Student: The target is a flavoprotein from Radiobacillus, possibly just one domain of it: MDFQNWLEQYKTAWTTCDLDKMKEYIAKDYQAREIRRGELMDFGYEESINGWEQGFQFVQESDGVWELKQLNHYSLHPNQEMVVLMATIRLNDKRVPTANLFFETFEEKEGAWQLVRSYIEAGLPSDNIDEY

The starting design is an 89-residue minibinder: MSFFGFFKKIYEDPEAKELAEELYEKLKEKGYLDDEDGNPMTKEEIKNSEVFDLLLALMGAAENSEDDDGESDMLAVAIFAQALIKLSQ

Modelled complex:
Amino acid sequence: MDFQNWLEQYKTAWTTCDLDKMKEYIAKDYQAREIRRGELMDFGYEESINGWEQGFQFVQESDGVWELKQLNHYSLHPNQEMVVLMATIRLNDKRVPTANLFFETFEEKEGAWQLVRSYIEAGLPSDNIDEY
Amino acid sequence: MSFFGFFKKIYEDPEAKELAEELYEKLKEKGYLDDEDGNPMTKEEIKNSEVFDLLLALMGAAENSEDDDGESDMLAVAIFAQALIKLSQ
Repeated sequence: MDFQNWLEQYKTAWTTCDLDKMKEYIAKDYQAREIRRGELMDFGYEESINGWEQGFQFVQESDGVWELKQLNHYSLHPNQEMVVLMATIRLNDKRVPTANLFFETFEEKEGAWQLVRSYIEAGLPSDNIDEY
Repeated sequence: MSFFGFFKKIYEDPEAKELAEELYEKLKEKGYLDDEDGNPMTKEEIKNSEVFDLLLALMGAAENSEDDDGESDMLAVAIFAQALIKLSQ
């Protein structure tokens, strides 16, 4: 599948809280590093899936909507792409006060694209989304 | 607020859930979930209410706290997030 078409499916799985699709789209060797106020946290596949599940639970229970904005895209290596996304949540059409900036690396293996790495700058002011 | 840490604090910290329930009951007891005529607001009225907006603002203020105790501000953020869930249900 073309990367851009697959990327739209990935974003749709996120915004529609489709955990089964996210589990399919995230590689088993996935590693995430998150920075907030200088504090570093690292997450493997299982911890990250639990976090996605809880984030989806929050959005569904709060009757919220994910807001994703793609900022950039870089081809890194053959079959390896990086996308920069800002993510926040709207509750009753009002953003929660913070947003997270994701630097996400995707890799094509055996004809399938998967998320293999994320670097996350967390807790940014959500108004930053309007400046990008 | 950390992406993975935020949701973990909300759903895995029993203190945050307990305190959010106490906050919700106090808001209800004091009439903050009632309209100007003293009638209980509907779910849609609550979501458009000043109390909903205040909880969003308080969550942001807790997230932006500059104290040295990051544990305390994450607990406060989780409390307000859980209260917003209660108001949405």

Where do they meet?

Tutor: The binder's Phe3, Phe4 and Phe7 occupy a pocket lined by target Trp14, Phe43, Trp52, Phe58, Trp66 and Phe102. Later helices reach target Arg36, Arg37 and the stretch from Leu91 to Thr98. All structures and outcomes here are model predictions, so experiments could disagree. Each mutant is compared with the baseline, the best design so far.

Student: Binder Phe7, in helix 1, lies against target Gln54, Gly55, Phe58, Trp66 and Ile89; Lys47, in helix 3, forms a salt bridge with target Asp63. If I put tryptophan in place of Phe7 and tyrosine in place of Lys47, does binding go down?

Tutor: Yes, it is predicted to drop. Tryptophan reaches target Gly51 but loses Trp66, while tyrosine hydrogen-bonds to Asp63, whose charge now pairs with binder Lys43. The larger ring may fit less well, though either replacement could be responsible.

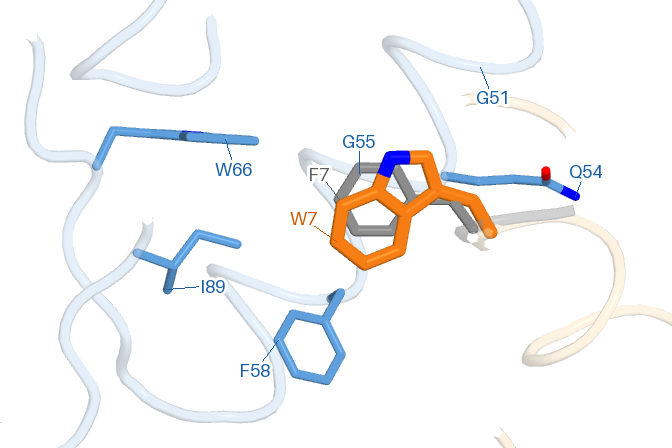
Tryptophan (orange) in place of binder Phe7 (gray), near target Gly55, Phe58 and Trp66 (blue). Each close-up shows one of several predicted models, with close polar atoms joined by dashes; the discussion ignores those that don't recur across predictions.

Student: Binder Phe4 nestles among target Phe43, Ser48, Gly51, Trp52 and Ile120; Asn48 hydrogen-bonds to target Asn92. Characterise the effect of isoleucine in place of Phe4 with arginine in place of Asn48.

Tutor: Very unfavourable: predicted binding suffers badly. Isoleucine touches only target Phe43 and Glu47, and the hydrogen bonds from position 4 to Glu34 and from position 48 to Asn92 disappear. An underfilled pocket plausibly contributes.

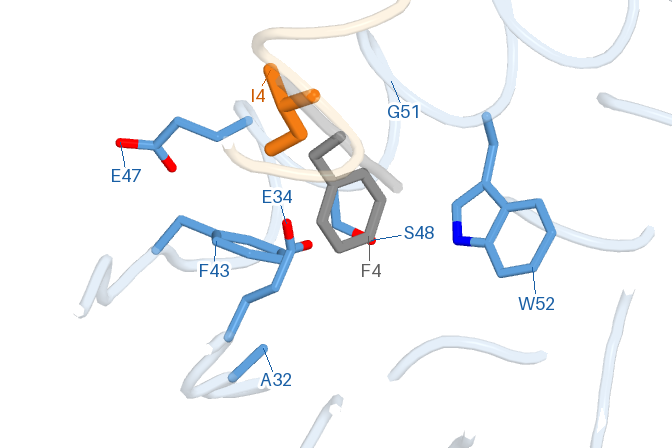
Isoleucine in place of binder Phe4, near target Phe43, Glu47 and Trp52.

Student: Binder Tyr11 rests on target Gln54, Gln57 and Phe58, hydrogen-bonding to Glu61 and Phe58's backbone; loop residue Glu66 grazes target Arg37. Would leucine in place of Tyr11 and threonine in place of Glu66 be a step backward?

Tutor: Yes, modelled binding worsens greatly. Leucine keeps the packing but, lacking a hydroxyl, loses both hydrogen bonds. Threonine still grazes target Arg37, which loses its salt bridge to binder Asp73. Either loss could matter.

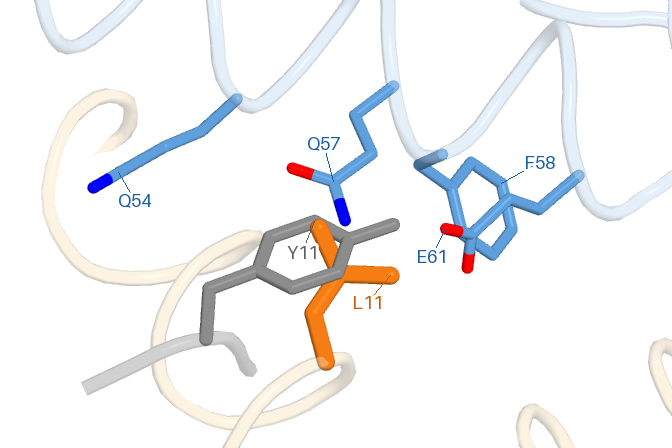
Leucine in place of binder Tyr11, near target Gln54, Phe58 and Glu61.

Student: Binder Asp67, in a loop, has no lasting target contact. Weaker or stronger with serine in place of Asp67?

Tutor: Neither, by prediction, so the baseline stays. Serine only brushes target Arg37, and the lost charge seems unimportant.

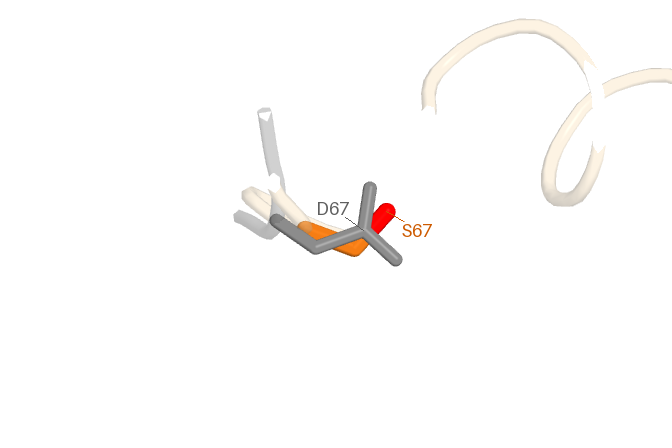
Serine in place of binder Asp67, with no target residue close enough to draw.

Student: Binder Met1 makes a backbone hydrogen bond with target Gly123; Phe52, in helix 4, leans on target Leu91. Do serine in place of Met1 and methionine in place of Phe52 strengthen binding?

Tutor: No, computed binding weakens sharply. The mutant has no reliable placement on the target, so contacts cannot explain the result.

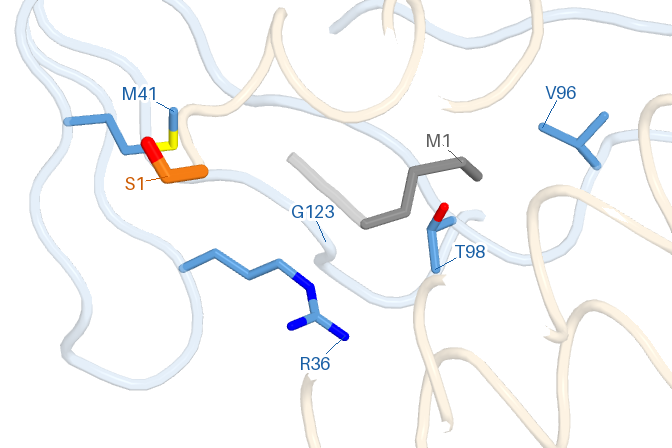
Serine in place of binder Met1, overlaid on the earlier pose near target Val96, Thr98 and Gly123.

Student: Binder Ser2 skims target Glu34, Arg36 and Ala122, while Asp67 has no steady partner. Tell me plainly whether glycine in place of Ser2 with serine in place of Asp67 helps or harms.

Tutor: It helps predicted binding, and both enter the baseline. Glycine adds only a faint touch on target Asn100, and Ser67 has no stable contact. Since Ser67 alone is neutral, glycine probably matters, perhaps letting the backbone settle beside the pocket.

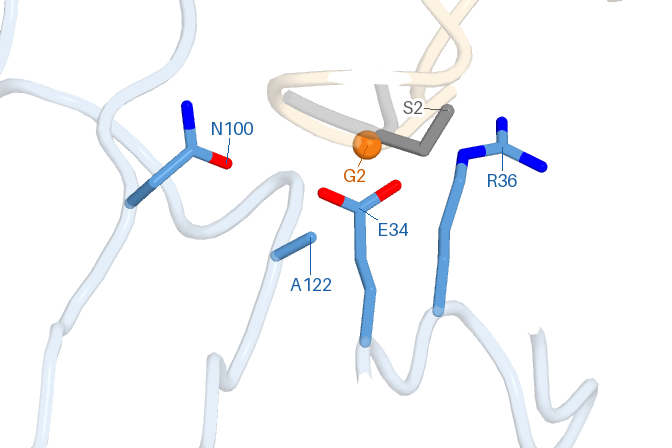
Glycine in place of binder Ser2, near target Glu34, Arg36, Asn100 and Ala122.

Student: Binder Glu12, in helix 1, hydrogen-bonds to target Asn50 and Gln54. With glutamine in place of Glu12, does binding fall?

Tutor: Yes, in the model. Both bonds go, leaving a glancing contact with Gln54. A charged carboxylate probably accepts hydrogen bonds from these amides better than neutral glutamine does.

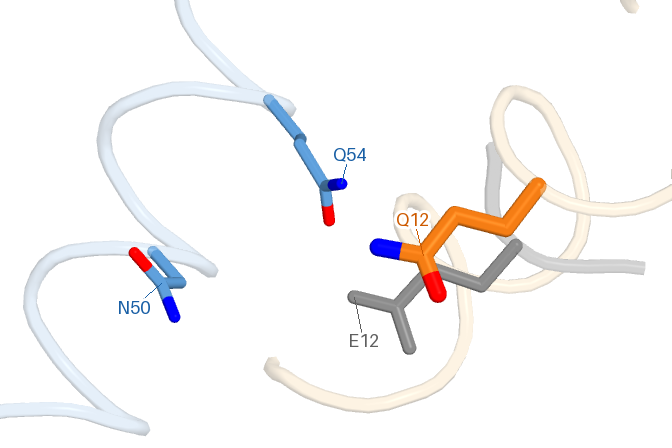
Glutamine in place of binder Glu12, near target Asn50 and Gln54.

Student: Binder Phe4 fills the pocket by target Trp52, and Tyr11 bonds to target Phe58 and Glu61. What is the effect of valine in place of Phe4 and lysine in place of Tyr11?

Tutor: Strongly unfavourable for predicted binding, with no trustworthy pose. Losing both rings plausibly removes too much packing, but their shares are unknown.

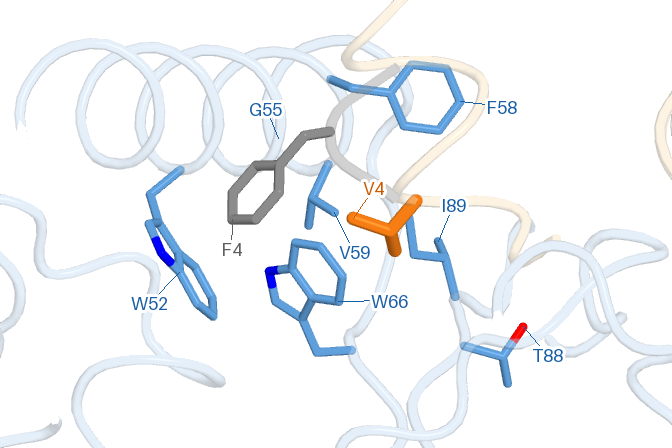
Valine in place of binder Phe4, overlaid on the earlier pose near target Trp52, Phe58 and Trp66.

Student: In helix 4, binder Leu56 contacts target Lys94 and Val96, and Asn64 hardly meets target Arg37. Would alanine in place of Leu56 and methionine in place of Asn64 be a step backward?

Tutor: No, a predicted step forward, and both join the baseline. Alanine just grazes target Pro97, while methionine settles on Thr98 and Pro125. Binder Glu63 trades its salt bridge with target Arg36 for a hydrogen bond to Thr98. The new hydrophobic packing may help, though this pair cannot establish that.

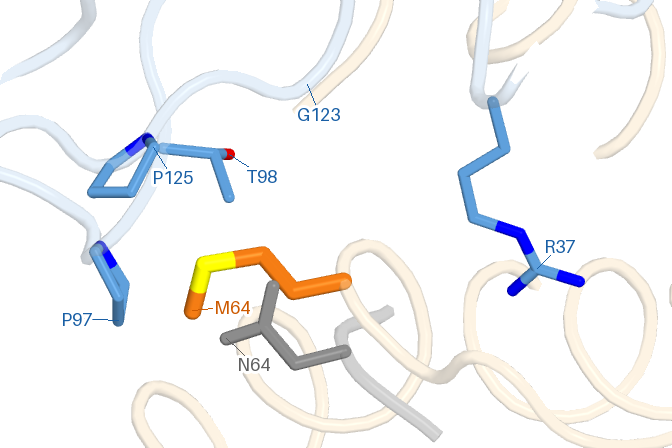
Methionine in place of binder Asn64, near target Pro97, Thr98 and Pro125.

Student: Binder Met1 now lies against target Ile89 and Val96; Glu63 bonds to target Arg36 and Thr98 and touches Gly123. Weaker or stronger with aspartate in place of Met1 and asparagine in place of Glu63?

Tutor: Much weaker in the model, with no dependable pose. A charge beside those hydrophobic residues could be costly, as could shortening residue 63.

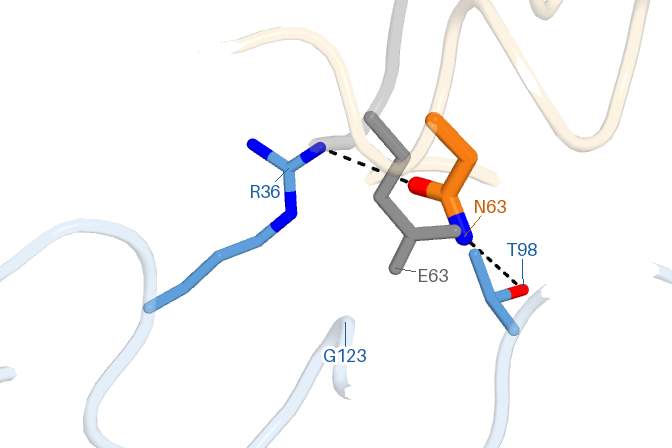
Asparagine in place of binder Glu63, near target Arg36, Thr98 and Gly123.

Student: Binder Asn48 bonds to target Asn92, and Met64 covers target Thr98 and Pro125. Do aspartate in place of Asn48 and asparagine in place of Met64 bring stronger binding?

Tutor: No, predicted binding weakens greatly. Aspartate loses the hydrogen bond, and asparagine only skims the patch. Both losses probably contribute.

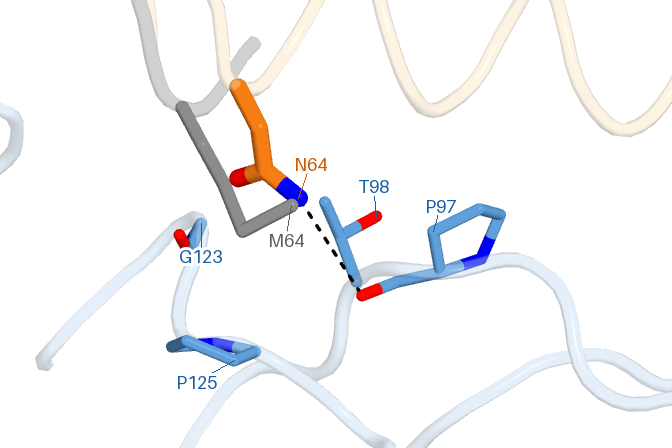
Asparagine in place of binder Met64, near target Thr98, Gly123 and Pro125.

Student: Binder Val77, in helix 5, makes no consistent target contact. Does alanine in place of Val77 help or harm?

Tutor: It helps computed binding and joins the baseline. Alanine also stays clear of the target, but binder Ala81 now meets target Phe58. Perhaps the smaller, helix-favouring residue lets the helix settle closer.

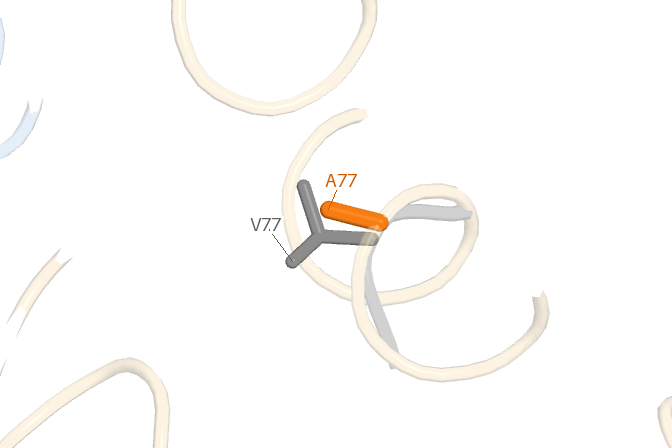
Alanine in place of binder Val77, with no target residue close enough to draw.

Student: In that helix, binder Asp73 forms a salt bridge with target Arg37, and Leu84 brushes target Leu91. If I introduce glutamate in place of Asp73 and glutamine in place of Leu84, does binding go down?

Tutor: Yes, steeply in the prediction, leaving the pose uncertain. Glutamate keeps the charge but adds length, and polar glutamine might disturb the binder's own packing; contacts cannot decide between them.

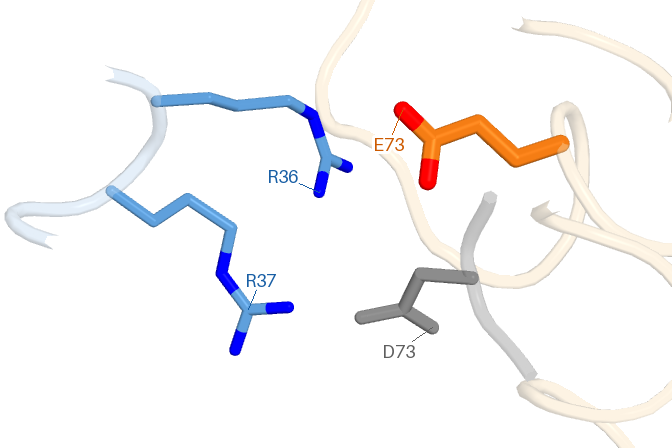
Glutamate in place of binder Asp73, overlaid on the earlier pose near target Arg36 and Arg37.

Student: Binder Glu63 still engages target Arg36, Thr98 and Gly123. Characterise asparagine in place of Glu63 on its own.

Tutor: Unfavourable: modelled binding suffers. The backbone bond to Arg36 and packing on Thr98 survive, but the Thr98 hydrogen bond and Gly123 contact go. Asparagine seems too short.

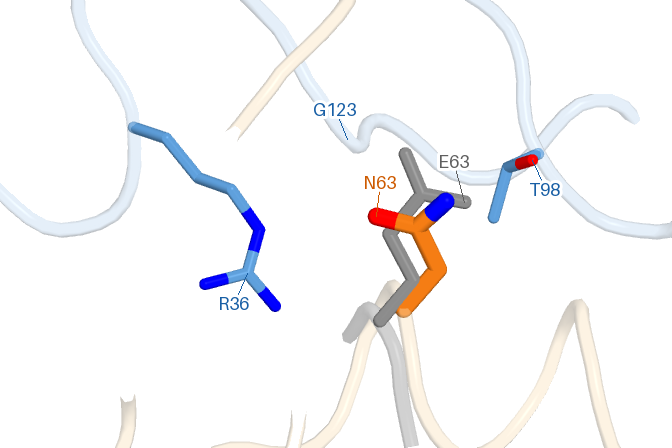
Asparagine alone in place of binder Glu63, near target Arg36, Thr98 and Gly123.

Student: Binder Ala56 scarcely reaches target Pro97. Would restoring leucine in place of Ala56 be a step backward?

Tutor: No, predicted binding stands about still, so alanine stays. Leucine rests on target Val96 and Pro97 without evident benefit, suggesting that Met64 drove the earlier paired gain.

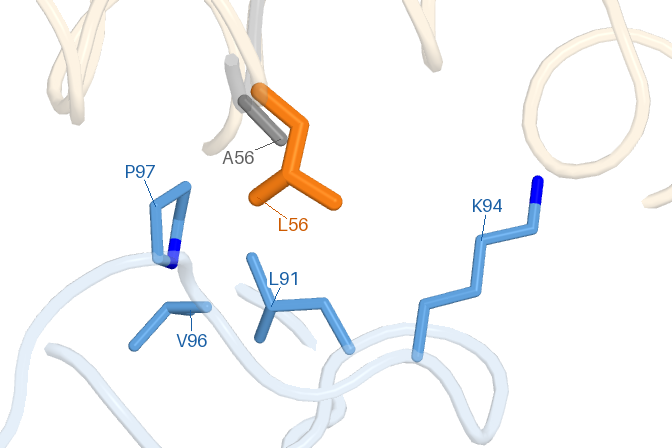
Leucine in place of binder Ala56, near target Val96 and Pro97.

Student: Binder Phe52 leans on target Leu91, which Leu84 also brushes. Weaker or stronger with tryptophan in place of Phe52 and alanine in place of Leu84?

Tutor: Far weaker, by prediction. Tryptophan shifts onto target Asn92, which loses its hydrogen bond to binder Asn48, and alanine makes no steady contact. Uncovering hydrophobic Leu91 may be part of the cost.

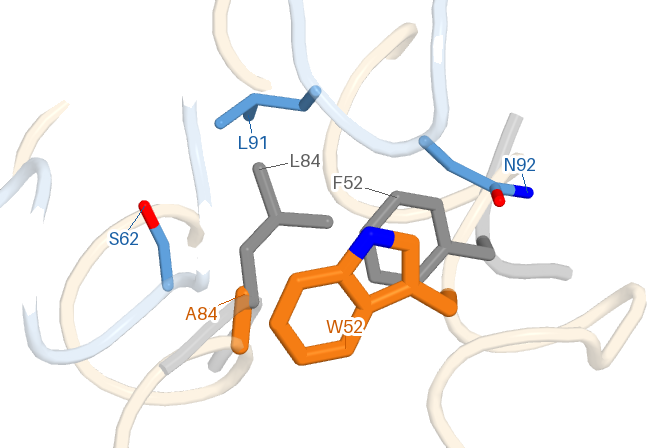
Tryptophan in place of binder Phe52 and alanine in place of Leu84, near target Ser62, Leu91 and Asn92.

Student: Binder Tyr11 bonds to target Phe58 and Glu61, and Glu63 to target Arg36 and Thr98. Do phenylalanine in place of Tyr11 and lysine in place of Glu63 strengthen binding?

Tutor: No, computed binding weakens markedly, and no convincing pose emerges. Phenylalanine lacks the hydroxyl, and lysine puts positive charge near target Arg36; either could be responsible.

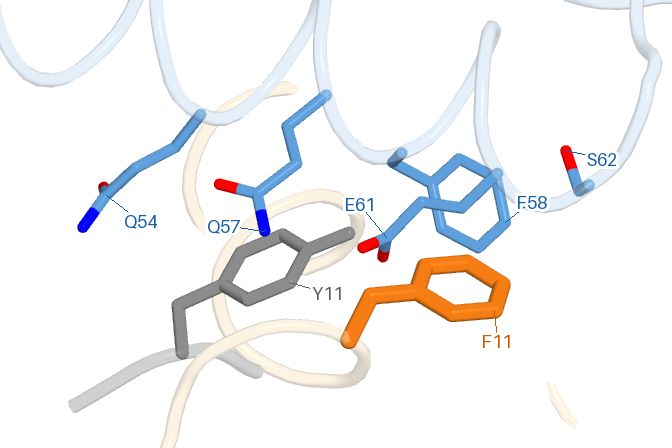
Phenylalanine in place of binder Tyr11, overlaid on the earlier pose near target Gln57, Phe58 and Glu61.

Student: Which design is best overall?

Tutor: The one carrying Gly2, Ala56, Met64, Ser67 and Ala77, predicted to bind far better than the start, with a confidently modelled interface: MGFFGFFKKIYEDPEAKELAEELYEKLKEKGYLDDEDGNPMTKEEIKNSEVFDLLAALMGAAEMSESDDGESDMLAAAIFAQALIKLSQ

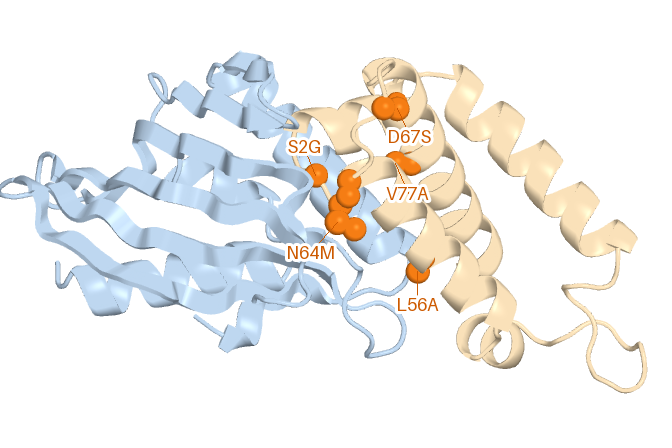
The final complex, target pale blue and binder pale orange, with side chains that differ from the start as orange spheres.

Student: So what does this target want from a binder?

Tutor: The predictions favour phenylalanines at binder positions 4 and 7 in the aromatic pocket, alongside the untested Phe3. At the rim, they favour Tyr11's hydroxyl for target Glu61 and Glu12's carboxylate for target Asn50 and Gln54. Further along, they favour Glu63's reach and Met64's hydrophobic side chain at target Thr98 and Pro125, with small residues at binder positions 2 and 77. Positions 56 and 67 tolerate the alternatives tried.

They also lean toward keeping binder Met1, Lys47, Asn48, Phe52, Asp73 and Leu84, though that evidence, like the evidence for Phe4, Phe7 and Tyr11, comes only from paired replacements. Avoid shrinking or enlarging the pocket rings, removing Tyr11's hydroxyl, neutralising Glu12 or shortening Glu63.